A glutamate on one helix of the target, a KTSC domain-containing protein from Paenibacillus, sat cradled by the backbone of an antibody Fv's VH loops, with other acidic residues close by. Every structure and outcome described here was predicted by computer, and none was measured in a laboratory.

Target sequence: MQLSHEAQTLLDICWVNGDPRSTTFIIGEKTNFKGIEFKPNEETYNELLEYQSSSPRPYKIEKFGKFVNLTGRKVK

Starting Fv: VH: QVQLVQSGAEVKKPGASVKVSCKASGYTFTGGTFHWVRQAPGQGLEWMGRIYLGTGYTKYAPRLQDRVTMTRDTSTSTVYMELSSLRSEDTAVYYCARSDYKGSIYWGQGTTVTVSS VL: DVVMTQSPLSLPVTLGQPASISCKSSQSLVGFLGRQYVNWFQQRPGQSPRRLIYEGSKRDSGVPDRFSGSGSGTDFTLKISRVEAEDVGVYYCMQYLTYNYTFGQGTRLEIK

Folding the sequences together gives this model.
């Protein structure tokens, strides 16, 4: 699955040099990562939700209203 | 072996609608992203939109948004593309394509839709 | 919409010789972290398209190493180091930086 630019960026943030990490974003609001600004939306969230079961780089995605927590996970 | 099998060729009159199906064979898929791409005779490729099999979420090319509808049936691992208000310019081969999680792309065999008076 | 402009549109090549296809985009296709959102596809006569290259330069599984992709920003190139008879077909670049994916016009490769 070829992720959109925004979804791929968020996933890459969660997997730096093979190390899992966490990030949080707000749907429809600007996200800043190392000075880079972009605006994840409902499509971004739905992409990551759909891709989760298939990703070779496992992650956890949790939504609380408009807040989304995205956490890279090592395979158990 | 994974295959995408599309419904057969269709001949339509202007103003009608067409619905093309695309079924995954060899495996039952509960998710994944399906794209529809068309190619008019002698022309290049045009992306029409995508649907996520699991969630049913859709995104359409703006040029087609008012006329295209994509749906799915998760129980049969099948996606559908319906194009309404057909014009002669919609004569094309319609392909479905699926991206898997390993980055591979699988294509259907194509469905010829001919729109003529 | 992002416009993808290919050149040449027709490319006759002698068997065993190199081929080079250019694709220019109307805007940068480089993402926030440096990924290049460009695919290259091959469509052999009478067949469905097949992806050759993704992310501008990465070969898809099963694609021979005589195919290579390169480029930066708005200028992208597909190269075939030694053209074989099976390489006849139409080649398309595609951008997927924006949600509305767009293809180049295609380059028809033929053996002289």

That glutamate was Glu50, with residues numbered sequentially along each chain and not by an antibody scheme. Binder residues carry a VH or VL label, and the rest belong to the target. At the start, VH covered the helix from Glu43 to Glu50, while VL lay along His5 to Asp12. Each variant was made from the best design so far, called the template, and compared with it.

The first variant changed VH lysine 102 to aspartate in CDR-H3 and VL asparagine 39 to tyrosine in CDR-L1. The lysine had no lasting target contact, and the asparagine hydrogen-bonded to Gln2. I'd call the pair a predicted winner for binding, and it became the template. The tyrosine rested against Gln2, and VH Thr33 left Met1 to hydrogen-bond with Tyr51. The aspartate only grazed Met1, and neither mutation could be credited alone.

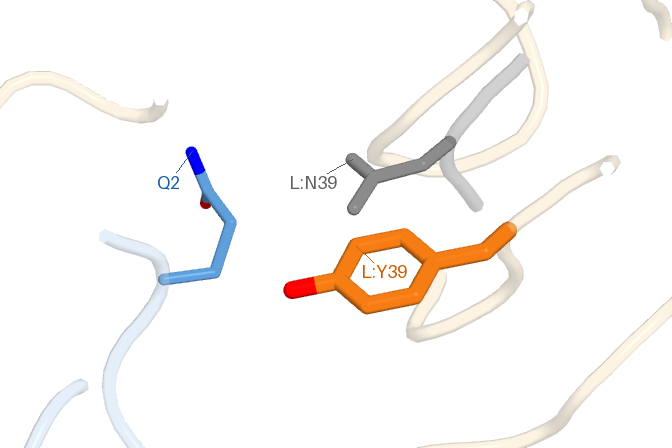
VL asparagine 39 to tyrosine beside Gln2, with the old side chain gray, the new one orange and the target blue. Here and below, any dashes link polar atoms that lie close in one sampled model; a bond that most other predictions lack is treated as absent in the text.

Next, CDR-L3 received VL tyrosine 96 to valine and VL tyrosine 99 to arginine. The former tyrosine skimmed Gln2 through His5; the latter lay against Ser4, Glu6 and Glu43 and hydrogen-bonded to Thr44. For this binder, predicted association was favored over the template, and both mutations were carried forward. The arginine formed salt bridges with Glu6 and Glu43 and hydrogen bonds with Asn41 and Thr44. A positive charge plausibly suited this acidic patch, though the valine may also have contributed.

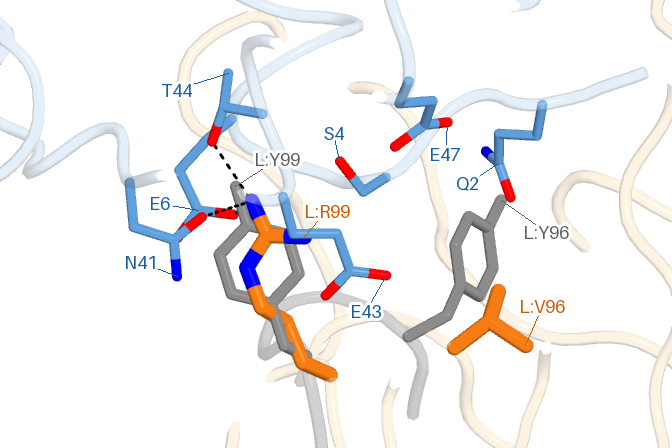
VL tyrosine 99 to arginine and tyrosine 96 to valine, with Gln2, Glu6, Asn41, Glu43 and Thr44.

VH glycine 54 to serine altered a CDR-H2 residue whose backbone hydrogen-bonded to Glu50. The variant was predicted to bind worse. Serine kept that bond and added its own to Glu50, but the neighboring VH Leu53 lost its backbone bond there. Glycine may have allowed a loop shape worth more than the added hydroxyl.

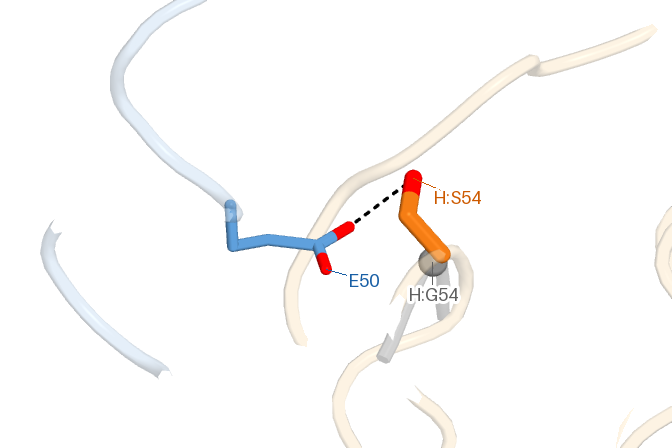
VH glycine 54 to serine beside Glu50.

VH arginine 50 to tryptophan came with VH isoleucine 105 to valine. The arginine, in CDR-H2, formed a salt bridge with Glu43, while the isoleucine, in CDR-H3, had no regular partner on the target. There was reason to expect much weaker binding from this pair. The Fv docked differently, with the tryptophan against Pro56. Trading a complementary charge for a bulky ring probably undermined the original arrangement, although that change was not tested alone.

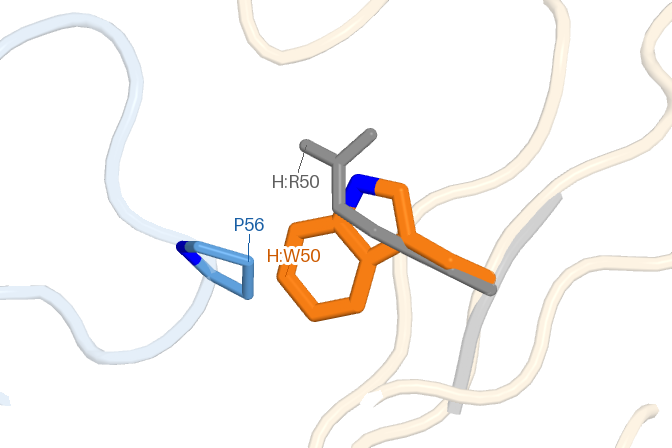
VH arginine 50 to tryptophan near Pro56, with the old binder laid onto the new pose.

Another variant combined VH glycine 103 to tyrosine with VL phenylalanine 32 to tyrosine. The CDR-H3 glycine brushed Met1; the CDR-L1 phenylalanine nestled against His5, Thr9, Ile36 and Phe38. This binder was a weaker predicted hit than the template. VL Tyr32 reached Asp12 but lost His5 and Phe38, while VH Tyr103 made only glancing contact and VH Tyr101 lost a backbone bond to Met1. The partly hydrophobic patch under CDR-L1 may have accommodated a hydroxyl poorly, or CDR-H3 may have needed its glycine.

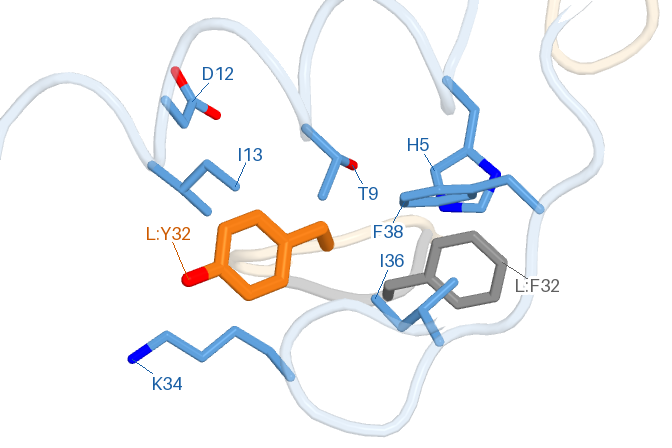
VL phenylalanine 32 to tyrosine among His5, Thr9, Asp12, Ile36 and Phe38.

VL tyrosine 39 to asparagine restored the starting residue where the ring now scarcely reached Gln2. I'd call this mutation a winner for modelled binding, and it entered the template. The asparagine made no persistent target contact, and VH Tyr101 lost its backbone bond to Met1, so the contacts did not explain the gain. The result hinted that VH Asp102 had driven the first variant's improvement, though the background had since changed.

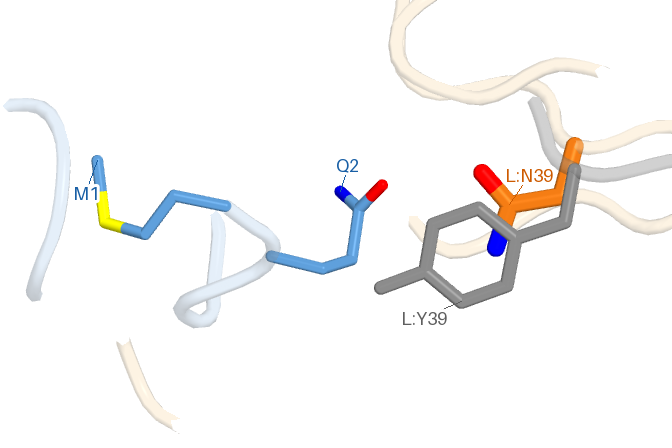
VL tyrosine 39 to asparagine near Met1 and Gln2.

VH tyrosine 57 to asparagine replaced a CDR-H2 ring that lay across Glu42, Glu43 and Asn46. The variant was predicted to bind far worse. No reliable placement on the target emerged, so new contacts could not be read. Presumably the short amide could not supply the broad surface that the ring had offered the helix.

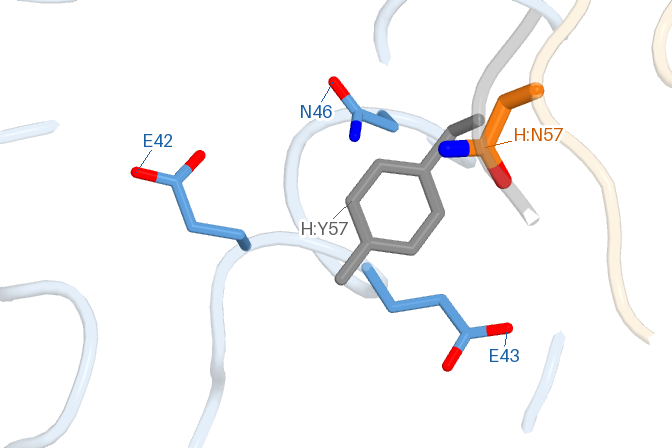
VH tyrosine 57 to asparagine with Glu42, Glu43 and Asn46.

VH aspartate 100 to valine was paired with VL asparagine 39 to tyrosine. The CDR-H3 aspartate lightly touched Tyr51, and the asparagine had no steady partner. Computed association was strongly disfavored relative to the template. The tyrosine hydrogen-bonded to Gln2 and the valine grazed Met1, but VH Thr33 lost its bonds to Tyr51. Since tyrosine at VL 39 had already ranked below asparagine, the valine could not take all the blame.

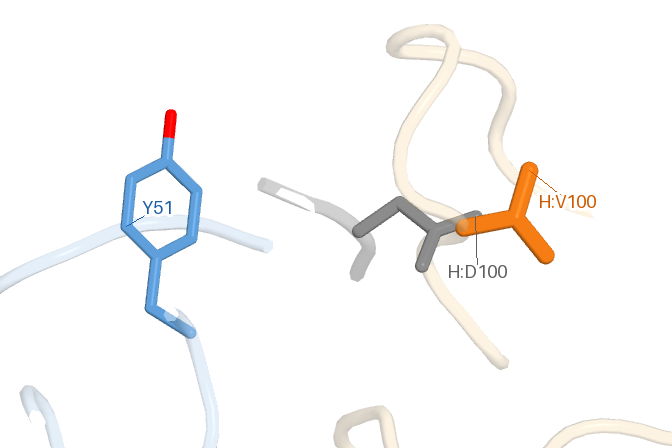
VH aspartate 100 to valine near Tyr51.

VL arginine 99 to histidine was tried alone. In this template, the arginine formed salt bridges with Glu6, Glu43 and Glu47 and hydrogen bonds with Ser4 and Thr44. There was reason to expect the mutation to make binding much weaker. Histidine retained only a faint contact with Glu43. Shorter and mostly uncharged at neutral pH, it likely lacked both the reach and the charge for this glutamate cluster.

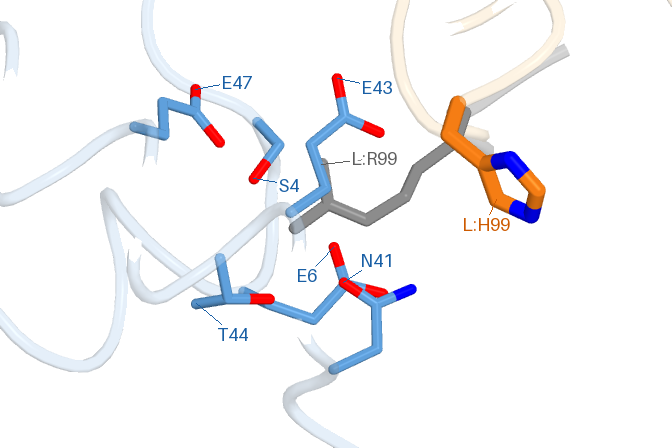
VL arginine 99 to histidine among Ser4, Glu6, Glu43, Thr44 and Glu47.

VH isoleucine 105 to glutamate accompanied VL phenylalanine 32 to leucine. The isoleucine made no lasting contact, while the phenylalanine now lay against Thr9, Asp12, Phe33 and Ile36. The resulting binder was modelled as a weaker hit than the template. Leucine kept Ile36 and picked up Phe38 and a backbone bond to His5, but gave up the ring's other partners. It may have filled the patch less well, and extra negative charge near an acidic target may also have hurt.

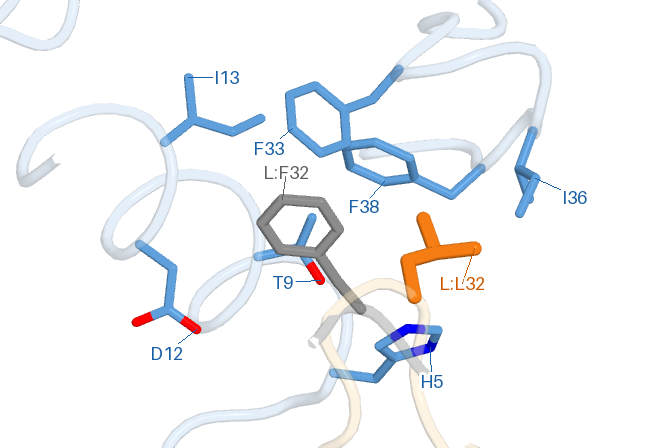
VL phenylalanine 32 to leucine with His5, Thr9, Asp12, Phe33, Ile36 and Phe38.

In CDR-H2, VH tyrosine 52 to leucine was combined with VH threonine 55 to isoleucine. The tyrosine hydrogen-bonded to Glu43 and lined Glu47, Glu50 and Tyr51; the threonine touched Asn46, Leu49 and Glu50. I'd call this pair a loser for predicted binding, by a wide margin. Leucine stayed on the helix but lost Glu43 and Tyr51, and isoleucine kept only Asn46 and the backbone bond to Glu50. Purely hydrocarbon side chains seemed a poor match for this polar face.

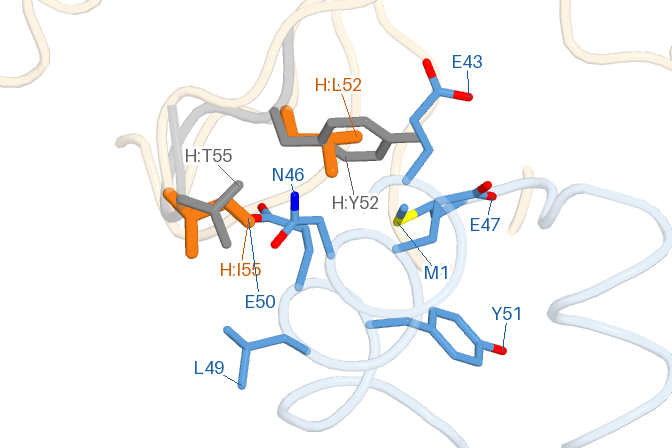
VH tyrosine 52 to leucine and threonine 55 to isoleucine, with Glu43, Asn46, Glu47, Glu50 and Tyr51.

VH glycine 31 to glutamate changed a CDR-H1 residue that just brushed Glu50. This variant bound worse in the prediction. The glutamate hydrogen-bonded to Ser53, but VH Thr33 let go of Tyr51. An acid so near Glu50 may have been repelled, or the loop may have missed glycine's flexibility.

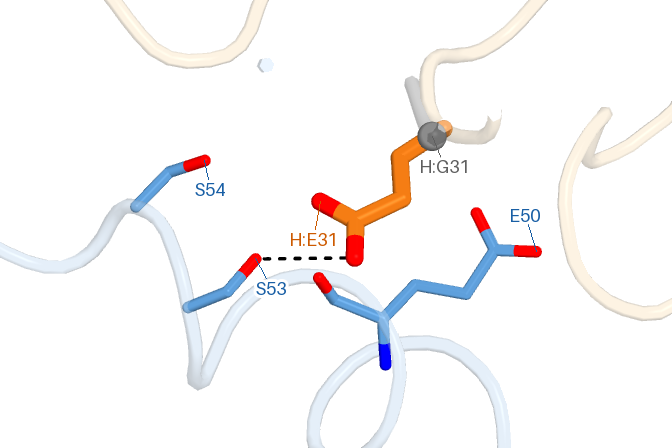
VH glycine 31 to glutamate near Glu50, Ser53 and Ser54.

VH glycine 103 to tyrosine then appeared with VL arginine 99 to tyrosine. The glycine skimmed Gln2, and the arginine engaged the glutamate cluster. For this binder, modelled association was heavily disfavored relative to the template. VH Tyr103 found no stable contact, whereas VL Tyr99 hydrogen-bonded to Ser4, Thr44 and Glu47. Neutral contacts apparently could not replace salt bridges, although the VH mutation may have shared the cost.

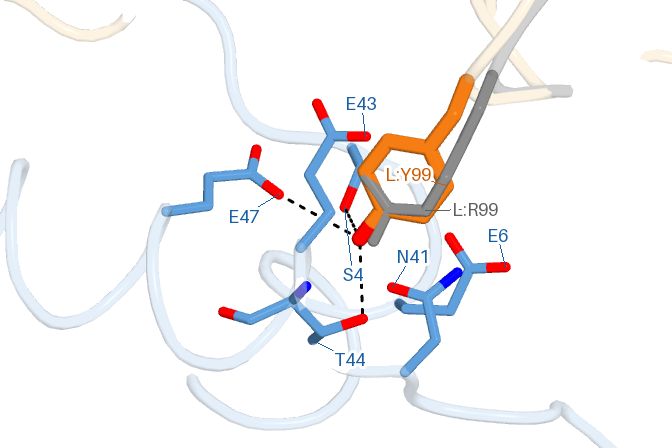
VL arginine 99 to tyrosine among Ser4, Glu6, Asn41, Glu43, Thr44 and Glu47.

VH tyrosine 57 to phenylalanine was joined by VH tyrosine 101 to lysine. The first ring covered Glu42, Glu43 and Asn46; the second, in CDR-H3, sat among Met1, Leu3, Leu11, Tyr51, Ser55 and Pro56. This binder was a weaker computed hit than the template. Phenylalanine preserved its predecessor's contacts, but lysine touched only Ser54. Vacating a largely hydrophobic pocket was therefore the likelier cause.

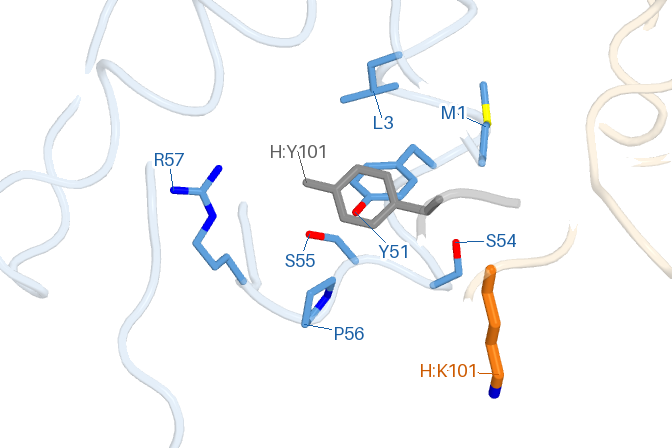
VH tyrosine 101 to lysine with Met1, Leu3, Tyr51, Ser54 and Pro56.

In CDR-L3, VL leucine 97 to phenylalanine came with VL arginine 99 to aspartate. The leucine leaned on His5, and the arginine paired with Glu6, Glu43 and Glu47. There was reason to expect weaker binding. Phenylalanine still met His5, while aspartate lost the salt bridges and set a negative charge beside Glu43, probably causing repulsion. The contacts did not explain why this variant suffered less than the histidine one.

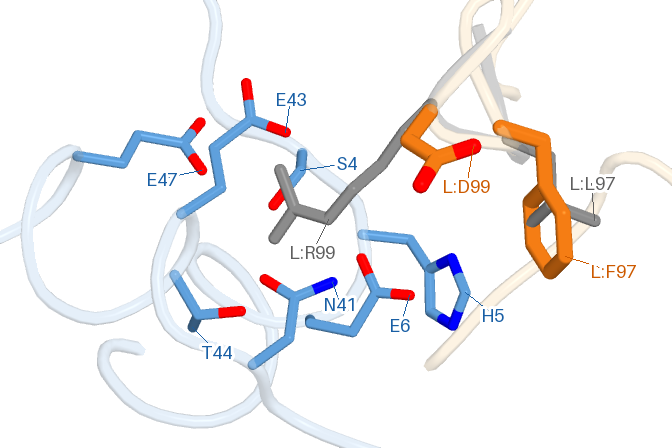
VL arginine 99 to aspartate and leucine 97 to phenylalanine, with His5, Glu6, Glu43 and Glu47.

The best design overall was the template left by restoring VL Asn39. It differed from the start by VH lysine 102 to aspartate, VL tyrosine 96 to valine and VL tyrosine 99 to arginine. Its predicted binding ranked far above the start's, with moderate confidence in the modelled interface.

Final Fv: VH: QVQLVQSGAEVKKPGASVKVSCKASGYTFTGGTFHWVRQAPGQGLEWMGRIYLGTGYTKYAPRLQDRVTMTRDTSTSTVYMELSSLRSEDTAVYYCARSDYDGSIYWGQGTTVTVSS VL: DVVMTQSPLSLPVTLGQPASISCKSSQSLVGFLGRQYVNWFQQRPGQSPRRLIYEGSKRDSGVPDRFSGSGSGTDFTLKISRVEAEDVGVYYCMQVLTRNYTFGQGTRLEIK

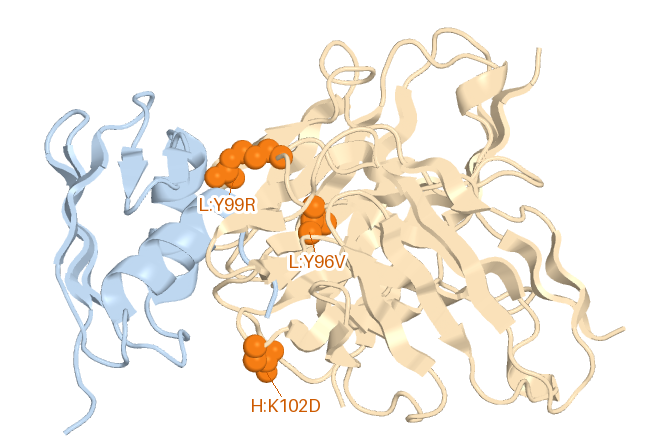
The final complex, with the target pale blue, the binder pale orange and side chains that differ from the start as orange spheres.

Against this target, the predictions favored long, positive side chains facing the acidic patch: arginine at VL 99 for Glu6, Glu43 and Glu47, and probably arginine at VH 50 for Glu43. They favored an aromatic ring at VH 57 and, on the evidence of paired mutations, tyrosine at VH 52 along the helix, tyrosine at VH 101 in the pocket by Leu3 and Tyr51, and phenylalanine at VL 32 against Ile36. Around Glu50 they preferred backbone hydrogen bonds, with glycine kept at VH 31 and 54, and many lower-ranked variants had lost the bonds from VH Thr33 to Tyr51. They disfavored acids beside the target's glutamates, tyrosine at VL 39, and non-aromatic replacements for those interface rings, even when a new hydrogen bond came in exchange.